Client: How does a nanobody grip a site that mixes an exposed strand backbone, greasy helical side chains and scattered charges? The target is a plasmid stabilization protein from Polaribacter.

Target sequence: MKLKIIWTIKAENDLNSIFEKVKEMTLSENLAQNAVNEIFETSTNIHFTEQFQVDEFLGKPYRRIIVRNYKVIYISKNDKEILILHIFNTSQSPSKLLRE

Starting nanobody: QVQLQESGGGLVQPGGSLRLSCAASGRTLSRIIGGWFRQAPGKGREFVASIITFVQRTDYTDSVKGRFTISRDNAKNTMYLQMNNLKPEDTATYYCARTQVSGLDPGVEDFDHWGQGTQVTVSS

The two are predicted to dock like this:
Amino acid sequence: MKLKIIWTIKAENDLNSIFEKVKEMTLSENLAQNAVNEIFETSTNIHFTEQFQVDEFLGKPYRRIIVRNYKVIYISKNDKEILILHIFNTSQSPSKLLRE
Amino acid sequence: QVQLQESGGGLVQPGGSLRLSCAASGRTLSRIIGGWFRQAPGKGREFVASIITFVQRTDYTDSVKGRFTISRDNAKNTMYLQMNNLKPEDTATYYCARTQVSGLDPGVEDFDHWGQGTQVTVSS
């Protein structure tokens, strides 16, 4: 059973920022599109609310997906709906995320 | 508040072409999925085409495949529907819409921002 995946404005902005950064670093729009497409598809294919581990730093109720060098943070709104909250580079300091 | 505005509708002969535009007023954040719907008199709104903003993935209803092309200009925050080889059955009010929902095939109920509609009439 597929879940309804709801993207926060913050998560949409994170995807856009990742796209632009990868495009700048690689000088390739195609590589940037491939990166964000993989993040998007993996996040869209969550089938169970508890499919991925609780995030080690944020704790319950936050769960995380690792895609390439990125971490996607989500929560379950209910047994049918997932809210995508943040997406960041895994080399990024976790303390910057908590300040927001 | 985000407002969407369609333009480019009109009267055209069968076989002709039109390009519809959907512009967001002001500077707004992109939604994950944009779409075009249409509604003929006395019928419900039906899906025509969709695009996922970041990954350029598109989908079309069968009756328009090969004739219609959805696209987006990120710099202008504008979505387009190029309609070629128009037929009388394409006559409808066309609406653009956006959603931030994925995971299920989004239906009309999942789109939370709608335009006012633009009329397309295909008649000799």

Consultant: It has to combine hydrogen bonding with nonpolar fit. Initially, CDR3 pairs with the target's strand at I5 and W7, CDR2 lies against the helical residues L15, V36 and F40, and CDR1 meets W7, E12 and F40. Numbering is sequential along each chain. All structures and outcomes here are computational predictions, presumably reasonable guesses but not measured results.

Client: What happens with the nanobody mutations F54I and Q100P?

Consultant: They are expected to enhance affinity greatly, and this candidate becomes the baseline. In CDR2, I54 keeps phenylalanine's contacts with the target's L15, N16 and V36 and adds a backbone hydrogen bond to Q33. In CDR3, P100 gives up glutamine's extra bond to W7 but preserves the backbone pairing. Binder R31 gains a salt bridge to E12, and binder L104 reaches L3. Better fit and a stiffer loop may both contribute, though neither mutation is isolated.

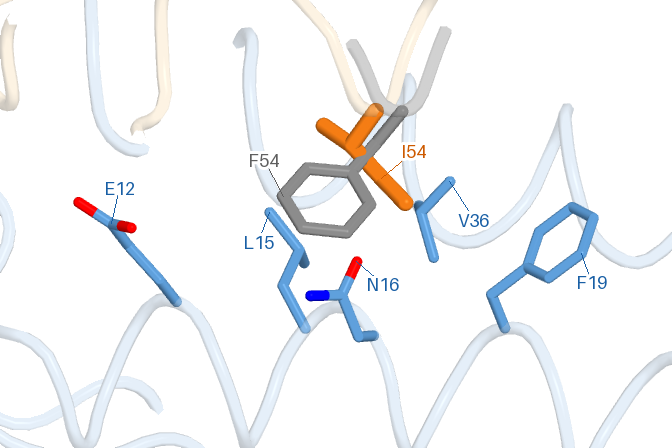
F54I beside target E12, L15, N16, F19 and V36, with the old side chain gray, the new one orange and target residues blue. Only one of the repeated predictions is pictured each time, with dashes for its possible hydrogen bonds; only those that persist from model to model count as bonds in the text.

Client: And I32L with S102A?

Consultant: That pair is expected to reduce affinity. L32 in CDR1 adds contact with the target's E12, but R31 loses its salt bridge there. In CDR3, alanine lacks the hydroxyl that bonds to target W7 and T44, a plausible cost.

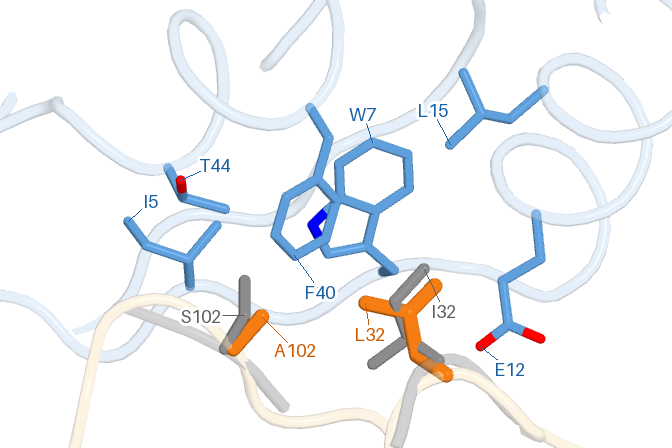
S102A and I32L among target I5, W7, E12, L15, F40 and T44.

Client: What about G103M in CDR3?

Consultant: Reduced affinity is expected. Glycine skims the target's K2, L3, I5 and T44, whereas methionine only grazes K2, and neighboring binder L104 loses hold of K2 and L3. The loop may need glycine's compactness or flexibility.

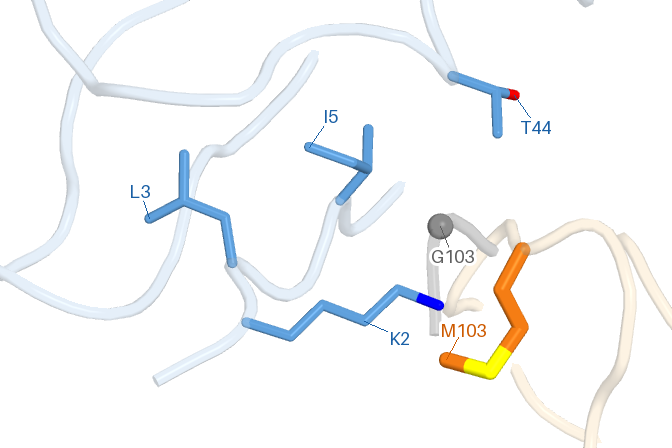
G103M near target K2, L3, I5 and T44.

Client: How does S30Y with S102G fare?

Consultant: It is expected to reduce affinity. Y30 in CDR1, like serine, hardly reaches target E12. G102 keeps the backbone pairing with I5 but forfeits the bonds to W7 and T44 and the contact with F40. R31's salt bridge also goes, and the blame cannot be apportioned.

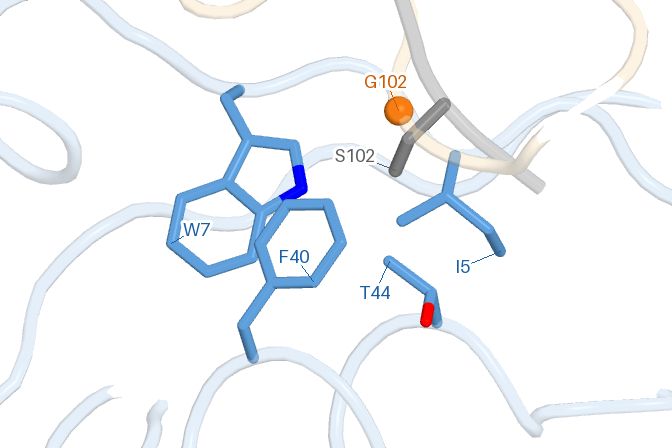
S102G with target I5, W7, F40 and T44.

Client: And S102A alone?

Consultant: A large reduction in affinity is expected. Alanine still pairs with the target's I5 and touches F40, but the bonds to W7 and T44 vanish, as do R31's salt bridge and L104's contact with L3. Since only a hydroxyl is removed, it probably anchors the loop.

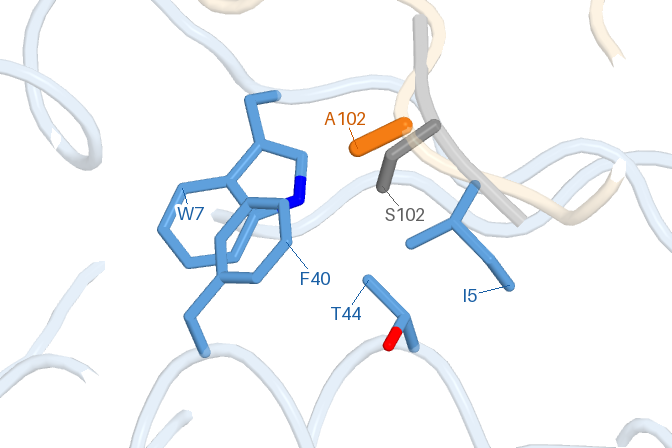
S102A facing target I5, W7, F40 and T44.

Client: What does R57K do in CDR2?

Consultant: Affinity is expected to stay about the same. Lysine reproduces arginine's salt bridge with target E41, so either positive side chain seems to serve. The baseline keeps R57.

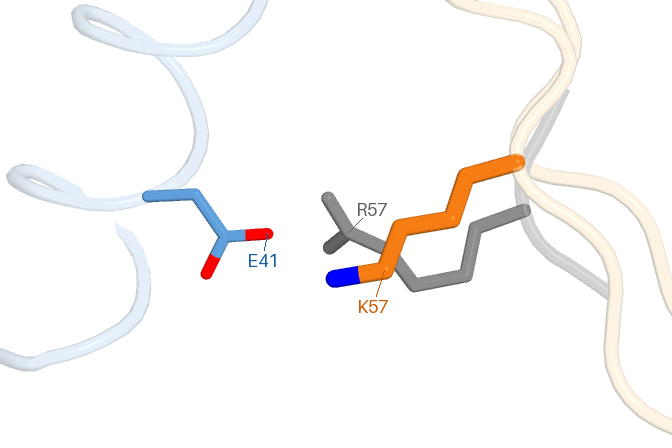
R57K opposite target E41.

Client: Suppose V55Y, R57K and D110W come together?

Consultant: The combination is expected to reduce affinity. Y55 keeps valine's contacts with target N37 and F40 and hydrogen-bonds to E41, while K57 now has no stable partner. In CDR3, neutral W110 cannot replace aspartate's salt bridge to K4. Losing both charge pairs may outweigh the new bond.

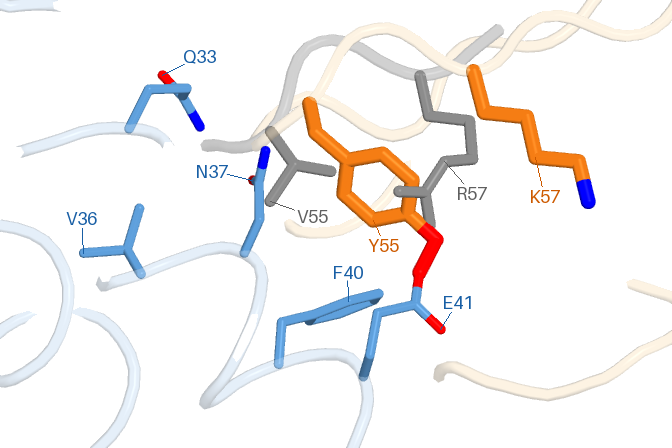
V55Y and R57K with target Q33, V36, N37, F40 and E41.

Client: How about R31H, R57Y and D110N?

Consultant: Sharply reduced affinity is expected. Their salt bridges to target E12, E41 and K4 all disappear. H31 makes a backbone hydrogen bond to E12, Y57 turns to N37, and N110 finds no lasting contact. Binder R27 and S30 pick up E12, apparently without compensating, but no single mutation can be blamed.

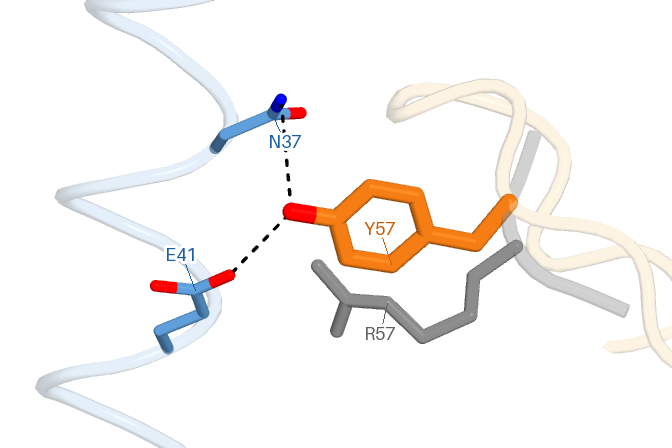
R57Y near target N37 and E41.

Client: What is the outlook for G103S?

Consultant: It is expected to reduce affinity. Serine only brushes the target's L3, K4 and I5, and L104 again lets go of K2 and L3. That a small side chain behaves like methionine suggests glycine's backbone freedom matters.

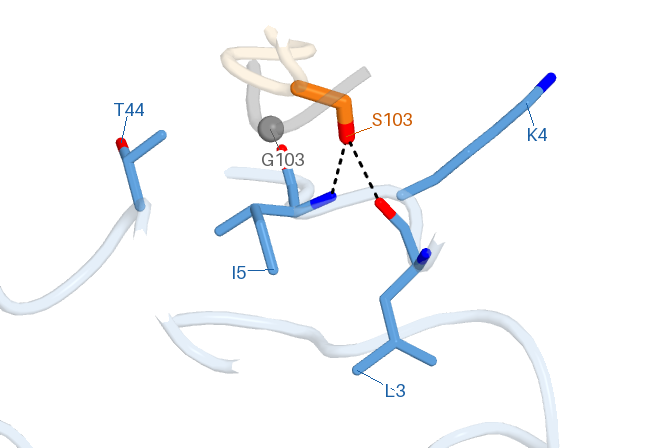
G103S alongside target L3, K4, I5 and T44.

Client: And P100M with S102E?

Consultant: Affinity is expected to be greatly reduced. The binder cannot be placed reliably, so the new contacts are unknown. Both baseline residues pair with the target's strand, and a long, charged glutamate may fit poorly in serine's space by W7 and F40, but that is conjecture.

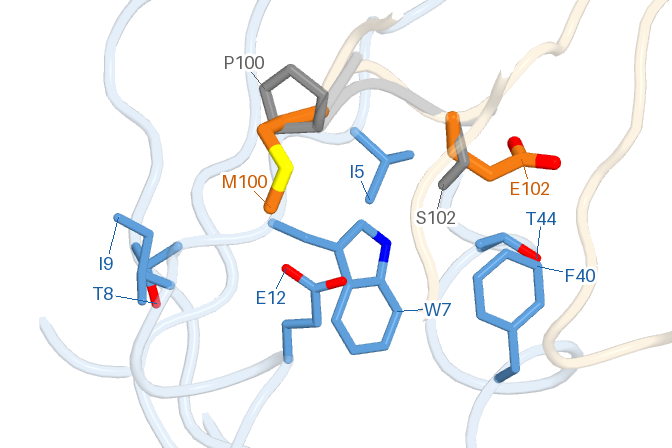
S102E and P100M with target I5, W7, T8, I9, E12, F40 and T44.

Client: What follows from V101A in CDR3?

Consultant: An expected reduction in affinity. Alanine still touches target K4, and although L104 loses L3, binder S30 gains E12 and P100 gains I6. The contacts offer no clear explanation; valine's preference for strand geometry may help.

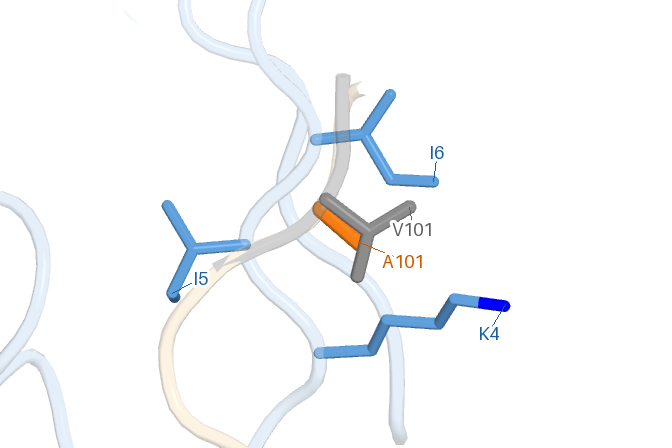
V101A beside target K4, I5 and I6.

Client: What about L29T with S102A?

Consultant: Together they are expected to reduce affinity. T29 in CDR1 retains leucine's contact with target I9, while A102 again lacks the bonds to W7 and T44. Why the penalty is milder than for S102A alone is unclear.

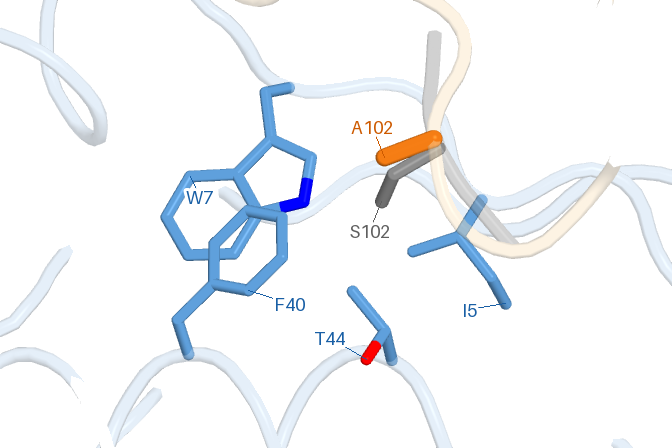
S102A amid target I5, W7, F40 and T44.

Client: How do I32L, I33R and P100R fare?

Consultant: This candidate is expected to enhance affinity and becomes the baseline. L32 stays against target W7, leaves F40 and gains a backbone hydrogen bond to E12. S30 also bonds to E12, while R31's salt bridge goes. R100 keeps the backbone pairing with W7 and rests against I6 and W7. Position 33 in CDR1 has no consistent target contact before or after, so any effect is probably indirect.

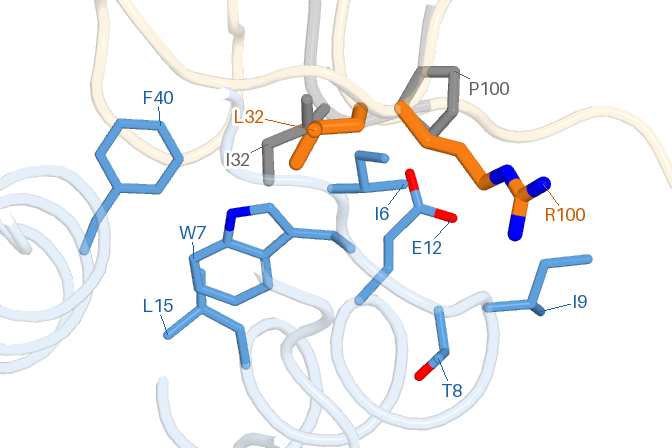
P100R and I32L with target I6, W7, T8, I9, E12, L15 and F40.

Client: And I52M with I54Q in CDR2?

Consultant: They are expected to reduce affinity severely. M52 still meets target F40. Q54 keeps L15, V36 and the backbone bond to Q33, but loses the baseline's contacts with N16 and F19. A polar amide probably suits this greasy patch poorly, though methionine may share the blame.

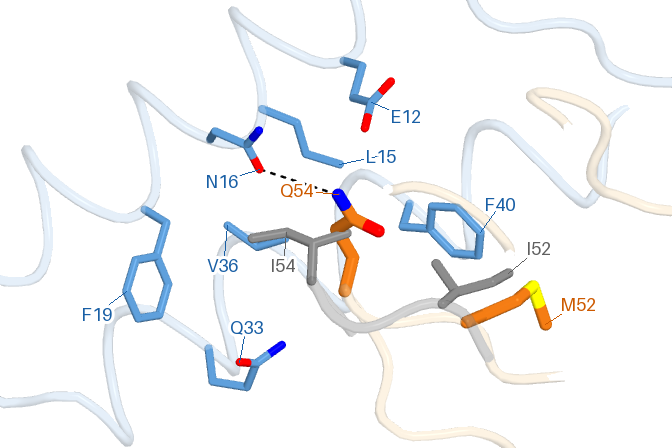
I54Q and I52M among target E12, L15, N16, F19, Q33, V36 and F40.

Client: What does R100P do?

Consultant: Enhanced affinity is expected, making this the baseline. Proline keeps the contact with target I6 and the backbone bond to W7, giving up only arginine's packing against W7. Its ring may hold the loop in shape for pairing. The earlier gain therefore probably comes from I32L, I33R or both.

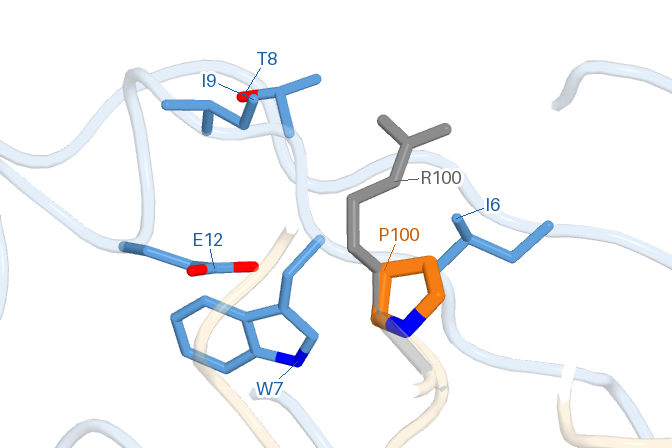
R100P along target I6, W7, T8, I9 and E12.

Client: What about S30Y by itself?

Consultant: It is expected to reduce affinity. Serine's hydrogen bond to target E12 is lost and tyrosine finds no firm contact, although R31 regains its salt bridge. A short hydroxyl-bearing side chain seems better placed here.

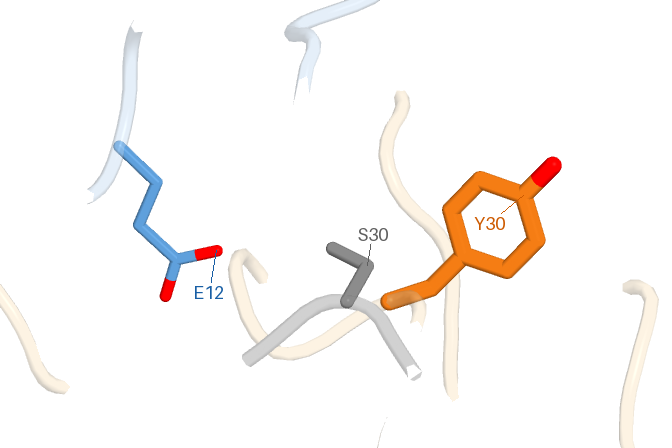
S30Y near target E12.

Client: And T28V with S30A in CDR1?

Consultant: Affinity is expected to be reduced. V28 loses threonine's faint touch on target I9, and A30 cannot hydrogen-bond to E12 through its side chain, though L32 regains F40. This fits a role for the S30 hydroxyl without isolating it.

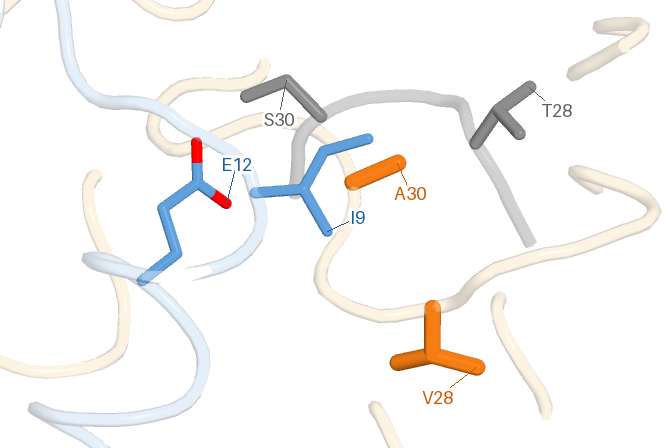
S30A and T28V near target I9 and E12.

Client: Which candidate is best overall?

Consultant: The one carrying I32L, I33R, F54I and Q100P. Its interface is modelled with confidence, and it is expected to enhance affinity greatly over the start.

Final nanobody: QVQLQESGGGLVQPGGSLRLSCAASGRTLSRLRGGWFRQAPGKGREFVASIITIVQRTDYTDSVKGRFTISRDNAKNTMYLQMNNLKPEDTATYYCARTPVSGLDPGVEDFDHWGQGTQVTVSS

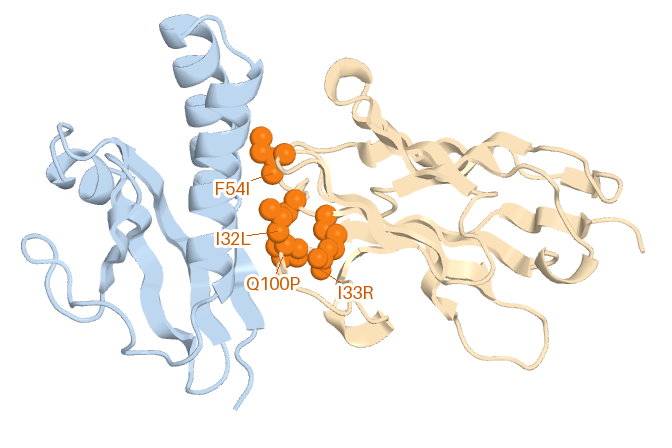
The whole final complex, with the target pale blue, the binder pale orange and side chains that differ from the start as orange spheres.

Client: So what does this target want from a binder?

Consultant: The predictions favor a CDR3 that pairs with the target's strand: proline at 100, valine at 101 against K4, serine at 102 bonding to W7 and T44, and glycine at 103. In CDR2 they favor branched nonpolar side chains, with I54 against L15, F19 and V36, and I52 and V55 against F40. In CDR1, S30 and the backbone at 31 and 32 engage E12, while L32, carried along with R33, lies on W7.

They disfavor removing the hydroxyl at 102, adding a side chain at 103, shrinking 101 or putting tyrosine at 30. On evidence from combined mutations only, they also weigh against a polar residue at 54 and against stripping several charges at once.